Q: What is the target, and where does the binder sit?

A: It is a transcriptional repressor from a Terriglobia bacterium, possibly just one domain. An antibody Fv is modelled against a helical surface and a neighbouring loop. All structures, and all verdicts on whether binding rises, falls or holds, are computed rather than measured.

Q: Here is the target: MRLTHEQFRELTAKHGLAVTHQRQVVYEAVIASHGHHSPEDIYSAVRRRIPSISLATVYNNLRLFIECGLLREVTPHSPTLRVDGNLEPHHHLVCSRCKSVQDIEGEFIDFNLLSRQLPDGFDLTEPLIEVFGLCRRCRAKT

And the starting antibody, numbered sequentially along each chain: VH: EVQLQQSGAELVRPGALVKLSCKASGFTFTNHVMHWVKQRPEQGLEWIGWIDPGSGSAIYDPRFRGKASITADTSSNTAYLQLSSLTSEDAAVYYCATAELRLKLRLAYWGQGTTLTVSA VL: DIQMTQSPSSLFASLGGKVTITCKASQDIDQFLAWFQHKPGKGPRLLIHYAKKLEPGIPSRFSGSGSGRDYSFSISNLEPEDIATYYCLQFGPYLTFGGGTKLEIK

Folding the sequences together gives this model.
């Protein structure tokens, strides 16, 4: 789920955060296209509008948006930050070598089978699955 | 309750290597990151780096690259700070701190510190 | 690299009084700053996150303010337990502490 500009202002105000021009431009850059974005990708897009912005400020605003629930962190265990404006739960293939991330369609995962393997009394409400392997590029190097 | 228990005081010689430990309890170790911080009386606090125990990936302040090595052992819920080629500048109190994975930069929980003394 | 200049390096104050500590960043840090209390023999204690947000369980006599490059931290109604060293922390891809302020109460 992508947030509208009004929903963005409401959620930032709820968390006691100022809506600054920098923060709004950073958020708009993330939602401008679908996909998984790095701080460097967003920085390149934002600096055309805000030449004085630093990569550190972009990085920090992306972290803030994840904390506030405005963005999703795609691979929280990766040393490189990747964010997505799509807040709906979705599953990922993660390359163990290059750390690239690709979406999996949820219909490939049998959640009825998964539910049967859970401990008694555990109620499955929202699965989030990461599958680790080698991408086509990294596999070609073995 | 989140707890971080650090290893005891160390007395080492110049040029040696030391490995300090920080044992975690009261939370899922792989849902957190572990930070290390150096404190010298004249210099205050200095951030060394952090590790994600779930992936084993560590990030270092450039001033500590080549000096510090951060590792984690998920079977014992323990993070380690290894310091090499010790000098008097490495004599300090070393703290570990933990942050939730989704709040990696919020250093809410700290160990008690480990004193490292380097004597000639 | 971001440099943090914390002032003053030491302070003396009276019980019940108020003190203010400042941190100045070498560049705009957009309120990505925290305040810590540190007492000997213990790990630092997080007081304030995001420049102004008081952490759970921290008394309201502690406060933070500022934006851009200039940040302040205040303690009102000083109590004996407030004797400590206080640090600001700029956080981001790398973390930088201020030099610290030793508070003594007379």
């Amino acid at each position: 789920m992508r947030l509208t500009h009004e929903q963005f202002r409401e959620l930032t105000a709820k968390h006691g955060l100022a809506v600054t021009h920098q923060r709004q431009v950073v958020y708009e850059a993330v939602i401008a296209s679908h996909g998984h974005h790095s701080p460097e990708d967003i920085y390149s897009a934002v600096r055309r509008r805000i030449p004085s912005i630093s990569l550190a400020t972009v990085y920090n605003n992306l972290r803030l948006f994840i904390e506030c629930g405005l963005l999703r962190e795609v691979t929280p265990h990766s040393p490189t930050l990747r964010v997505d404006g799509n807040l709906e739960p979705h599953h990922h293939l993660v390359c163990s070598r290059c750390k690239s991330v690709q979406d999996i369609e949820g219909e490939f995962i049998d959640f009825n089978l998964l539910s049967r393997q859970l401990p008694d009394g555990f109620d499955l409400t929202e699965p989030l699955i990461e599958v680790f392997g080698l991408c086509r590029r990294c596999r070609a190097k073995t | 309750e989140v707890q971080l228990q650090q290893s005891g005081a160390e007395l080492v010689r110049p040029g040696a290597l030391v490995k300090l430990s920080c044992k975690a309890s009261g939370f899922t170790f792989t849902n957190h990151v572990m930070h290390w911080v150096k404190q010298r009386p004249e210099q205050g606090l200095e951030w060394i780096g952090w590790i994600d125990p779930g992936s084993g990936s560590a990030i270092y302040d450039p001033r500590f690259r080549g000096k510090a090595s951060i590792t984690a052992d998920t079977s014992s819920n323990t993070a380690y700070l290894q310091l090499s080629s010790l000098t008097s500048e490495d004599a300090a109190v070393y703290y570990c701190a933990t942050a939730e994975l989704r709040l990696k930069l919020r250093l809410a929980y700290w160990g008690q510190g480990t004193t490292l003394t380097v004597s000639a | 690299d971001i440099q943090m200049t914390q002032s003053p390096s030491s302070l003396f104050a009276s019980l019940g009084g108020k003190v203010t500590i400042t941190c100045k960043a070498s560049q705009d840090i957009d309120q990505f700053l925290a305040w810590f209390q540190h007492k000997p023999g213990k790990g630092p204690r997080l007081l304030i996150h995001y420049a102004k947000k008081l952490e759970p369980g921290i008394p309201s006599r502690f406060s933070g303010s500022g934006s851009g490059r200039d940040y302040s931290f205040s303690i009102s109604n000083l109590e004996p337990e407030d004797i400590a060293t206080y640090y600001c922390l700029q956080f981001g891809p790398y973390l930088t502490f201020g030099g610290g302020t030793k508070l003594e109460i007379k």

The first variant combines heavy-chain Leu103Lys and light-chain Asp30Phe. Is it worse at binding than the starting design?

A: Leu103 rests against target Glu67, while Asp30 forms a salt bridge with target Arg23 and hydrogen bonds to Arg23 and Asn61. Predicted binding is far worse, with no reliable pose. Losing either the nonpolar packing or the charge pairing could be responsible.

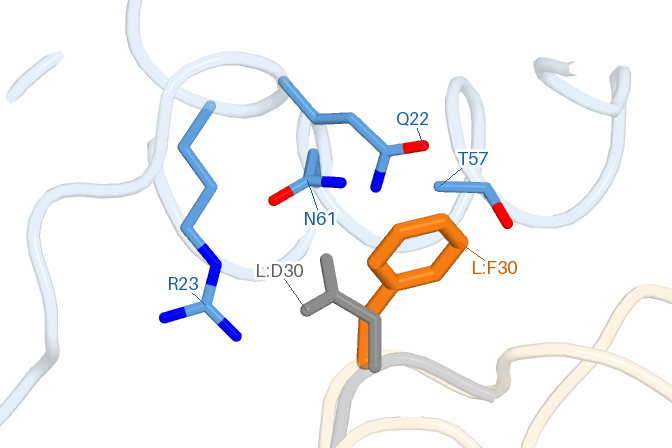
Light-chain Asp30Phe is overlaid near target Arg23 and Asn61, with the old side chain gray, the new one orange and target residues blue. Here and below, any dashes link polar atoms that lie close in one sampled model; the discussion ignores those that don't recur across predictions.

Q: Could light-chain Asp30Gln alone give a tighter hold?

A: This removes the same partner of target Arg23 and Asn61, and the modelled hold is far looser. Glutamine can hydrogen-bond but is longer and neutral, so aspartate's charge or reach probably matters.

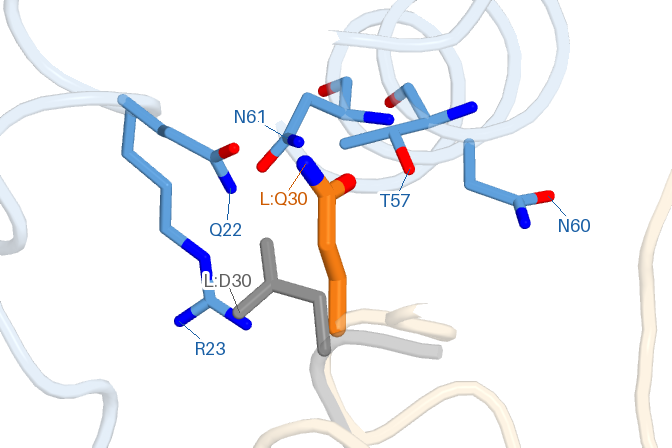
Light-chain Asp30Gln is overlaid near target Arg23, Asn60 and Asn61.

Q: Does heavy-chain Leu101Ile with light-chain Tyr50Arg weaken the interaction?

A: Leu101 lies against target Pro76 and His77. Tyr50 touches target Leu64 and Glu67, hydrogen-bonding to the latter. The computed interaction weakens greatly. Arginine may substitute poorly for the ring, or isoleucine's branching may fit the loop badly.

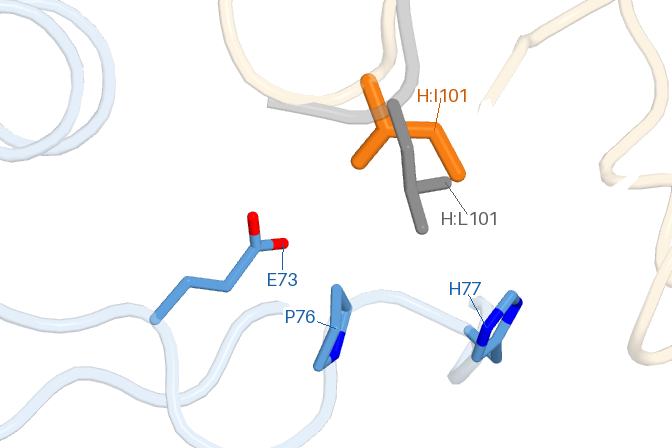
Heavy-chain Leu101Ile is overlaid beside target Glu73, Pro76 and His77.

Q: Does light-chain Gly92Asn reduce affinity?

A: Gly92 only grazes target Tyr59 and Asn60, yet predicted affinity drops sharply. Perhaps a side chain has no room here, or the antibody loop needs a backbone shape that favors glycine.

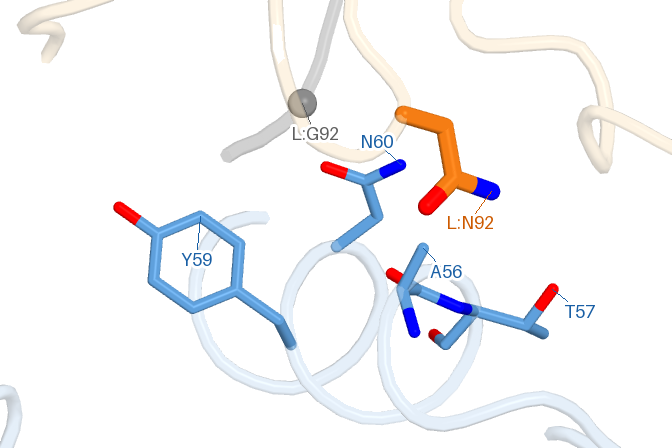
Light-chain Gly92Asn is overlaid near target Tyr59 and Asn60.

Q: Does light-chain Phe32Thr retain less affinity than the current lead?

A: Phe32 nestles against target Asn60, Asn61 and Leu64. The variant is expected to retain much less. Threonine is probably too small to cover that stretch of helix.

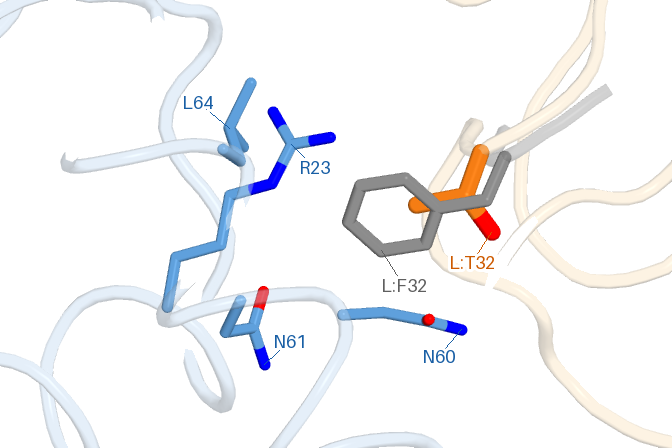
Light-chain Phe32Thr appears with target Asn60, Asn61 and Leu64.

Q: Does heavy-chain Asp52Leu with light-chain Phe32Tyr improve recognition?

A: Asp52 touches and hydrogen-bonds to target His77, while Phe32 covers the helix. Predicted recognition worsens greatly. Leucine's side chain cannot make that bond, and tyrosine's hydroxyl may crowd the helix, but their effects cannot be separated.

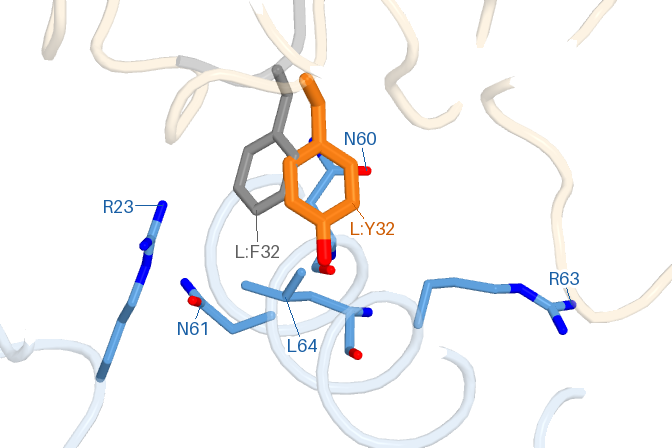
Light-chain Phe32Tyr is overlaid against target Asn60, Asn61 and Leu64.

Q: Is heavy-chain Asp52Asn worse at binding than the current lead?

A: Only the partner of target His77 changes, and modelled binding is far worse. Asparagine is similar in size, which suggests sensitivity to charge or to the arrangement of hydrogen-bonding atoms, though no dependable pose shows which.

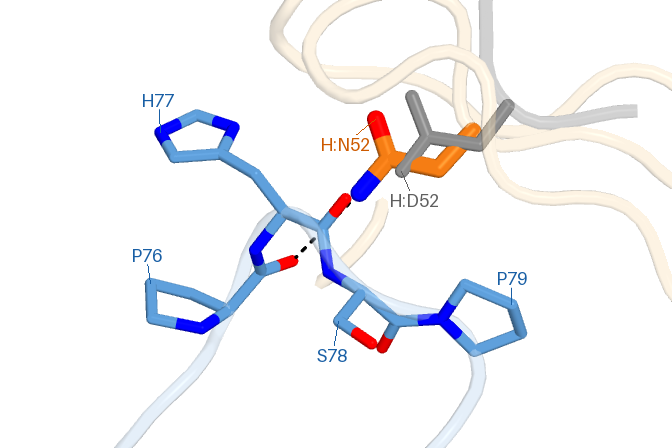
Heavy-chain Asp52Asn is shown beside target Pro76, His77, Ser78 and Pro79.

Q: Could heavy-chain Asp52Asn together with light-chain Glu55Gln tighten the hold?

A: Asp52 engages target His77, whereas Glu55 has no consistent target contact. The predicted hold is far looser than the current lead's. Asp52Asn alone could account for that, so little is learned about Glu55.

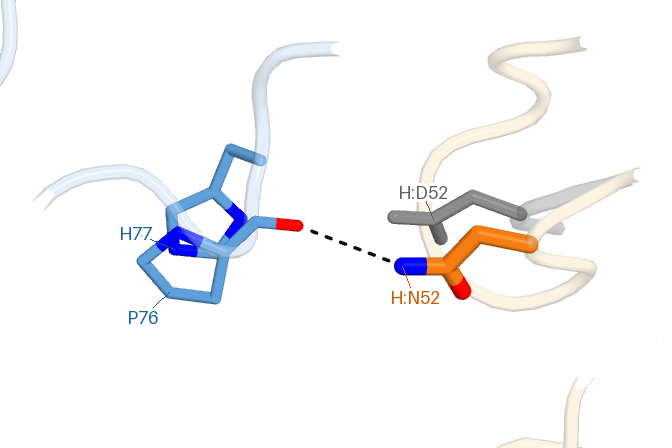
Heavy-chain Asp52Asn appears with target Pro76 and His77.

Q: Does heavy-chain Ser57Leu weaken the interaction?

A: Ser57 leans on target Pro79. The computed interaction is essentially unaffected, so the starting design remains the current lead. Leucine still touches Pro79, heavy-chain Ile59 joins it, and light-chain Asp28 and Asp30 reach target Thr57. These extra contacts bring no evident benefit.

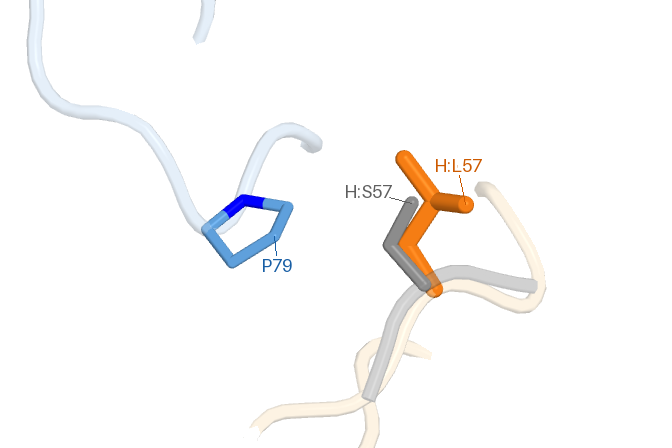
Heavy-chain Ser57Leu is shown next to target Pro79.

Q: Does heavy-chain Ser57Asn with light-chain Gly92Tyr reduce affinity?

A: Ser57 meets target Pro79, and Gly92 brushes target Tyr59 and Asn60. Predicted affinity falls steeply. Crowding at position 92 would fit the Gly92Asn result, although Ser57Asn may contribute.

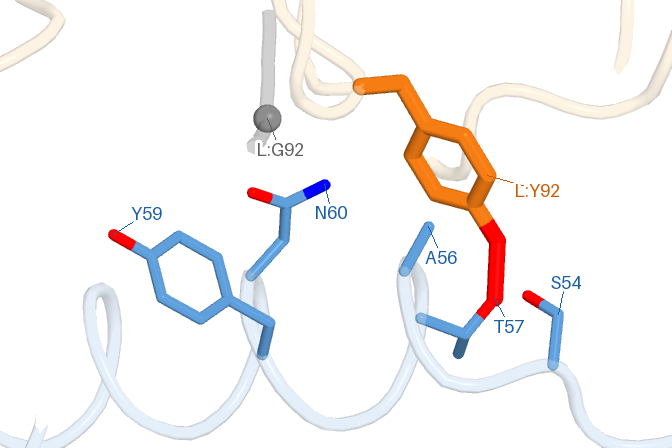
Light-chain Gly92Tyr appears among target Ala56, Thr57, Tyr59 and Asn60.

Q: Does heavy-chain Ser57Gly retain less affinity than the current lead?

A: It removes the side chain resting on target Pro79. The variant is predicted to hold more affinity and becomes the current lead. Glycine makes no lasting target contact, and heavy-chain Ile59 now meets Pro79. That also happens with Ser57Leu, so contacts alone don't explain the gain. Glycine's flexibility may help the antibody loop settle.

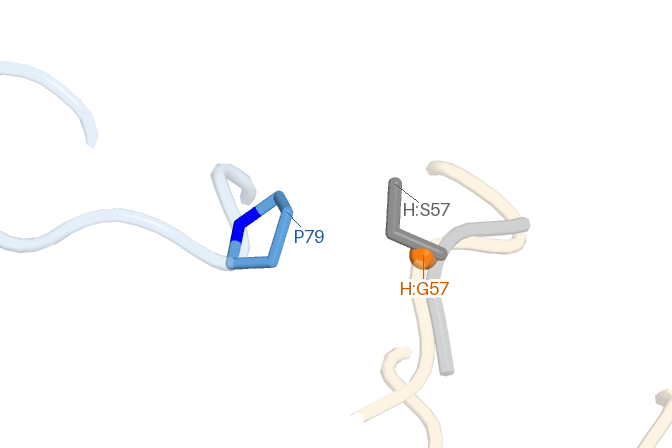
Heavy-chain Ser57Gly is shown next to target Pro79.

Q: With Gly57 carried forward, does heavy-chain Leu105Ile plus light-chain Phe32Tyr improve recognition?

A: Leu105 skims target Tyr59 and Asn60, and Phe32 covers target Asn60, Asn61 and Leu64. Modelled recognition is much poorer. Both variants containing Tyr32 fare badly, casting suspicion on its hydroxyl, but neither isolates it.

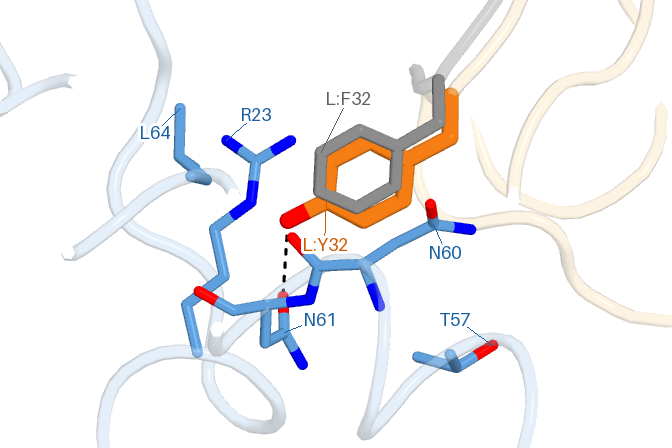
Light-chain Phe32Tyr appears near target Arg23, Asn60, Asn61 and Leu64.

Q: Is heavy-chain Ser55Pro with light-chain Phe32Ile worse at binding than the current lead?

A: Ser55 touches target His77 and hydrogen-bonds to its backbone, while Phe32 sits on the helix. Predicted binding is far worse. Proline removes a hydroxyl and constrains the backbone, and isoleucine lacks a flat ring; either could be costly.

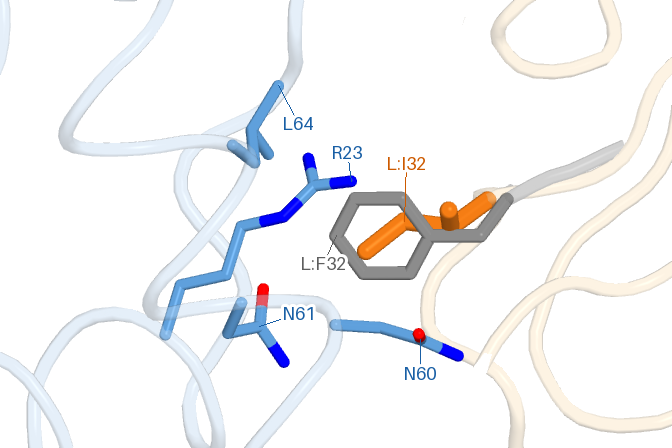
Light-chain Phe32Ile is shown with target Asn60, Asn61 and Leu64.

Q: Could light-chain Tyr50Ile give a tighter hold?

A: Tyr50 lies across target Leu64 and Glu67 and hydrogen-bonds to Glu67. The expected hold is far looser. Nonpolar bulk alone seems insufficient, so the ring, its hydroxyl or both probably matter.

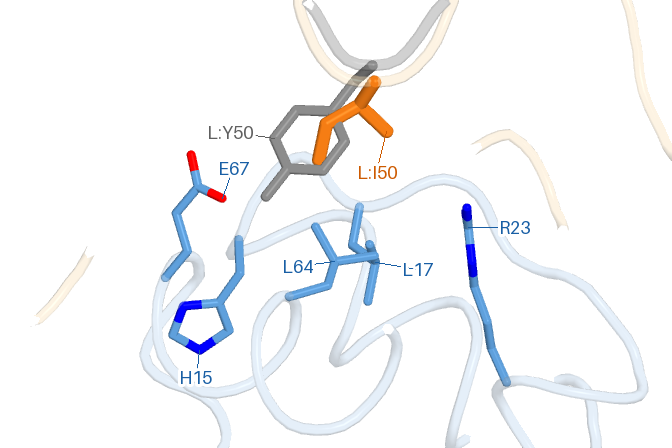
Light-chain Tyr50Ile appears near target Leu64 and Glu67.

Q: Does heavy-chain Asp52Thr with heavy-chain Leu103Phe weaken the interaction?

A: Asp52 hydrogen-bonds to target His77, and Leu103 rests on target Glu67. The predicted interaction tightens, and both replacements are kept. Thr52 touches His77 and bonds to its backbone. The backbone of heavy-chain Thr30 gains a hydrogen bond to His77, while heavy-chain Ser55 loses its packing there but keeps its bond. Phe103 lies against Glu67.

Threonine is neutral, so position 52 need not be charged, at least in this setting. Rearranged hydrogen bonds or phenylalanine's broader surface may explain the gain, but neither replacement can be credited alone.

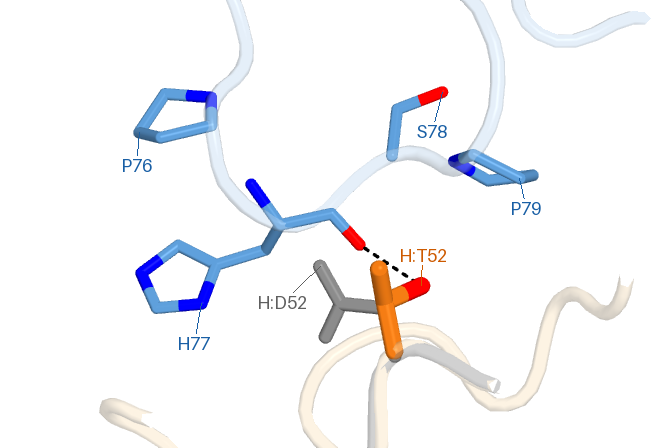
Heavy-chain Asp52Thr is shown in an overlay beside target Pro76, His77, Ser78 and Pro79.

Q: Which design comes out best overall?

A: The one carrying heavy-chain Asp52Thr, Ser57Gly and Leu103Phe. It is predicted to bind far better than the start, with moderate confidence in its modelled interface. Its sequence is: VH: EVQLQQSGAELVRPGALVKLSCKASGFTFTNHVMHWVKQRPEQGLEWIGWITPGSGGAIYDPRFRGKASITADTSSNTAYLQLSSLTSEDAAVYYCATAELRFKLRLAYWGQGTTLTVSA VL: DIQMTQSPSSLFASLGGKVTITCKASQDIDQFLAWFQHKPGKGPRLLIHYAKKLEPGIPSRFSGSGSGRDYSFSISNLEPEDIATYYCLQFGPYLTFGGGTKLEIK

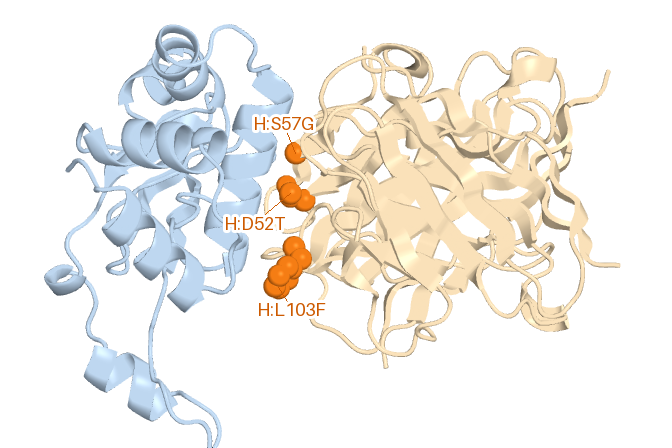
The whole complex shows the target in pale blue and the binder in pale orange, with side chains that differ from the start as orange spheres.

Q: What does this target want from a binder?

A: Along the target's helical surface, the predictions favor keeping the light-chain contacts: a short acidic Asp30 by Asn61, an aromatic Phe32 over Asn60, Asn61 and Leu64, and Tyr50 offering both ring and hydroxyl to Glu67. They also favor glycine at light-chain position 92.

At the target's loop, they favor small hydroxyl-bearing heavy-chain Thr52 and Ser55 bonding to the His77 backbone, with Gly57 nearby and nonpolar Ile59 on Pro79. Thr52 is supported only in combination with heavy-chain Phe103, which meets target Glu67. Heavy-chain Leu101 also covers target Pro76 and His77, and heavy-chain Lys104 pairs with target Glu73, though neither is varied alone.

The predictions argue against replacing those light-chain aromatics or Asp30, enlarging light-chain Gly92, or assuming that a lookalike such as heavy-chain Asp52Asn is harmless.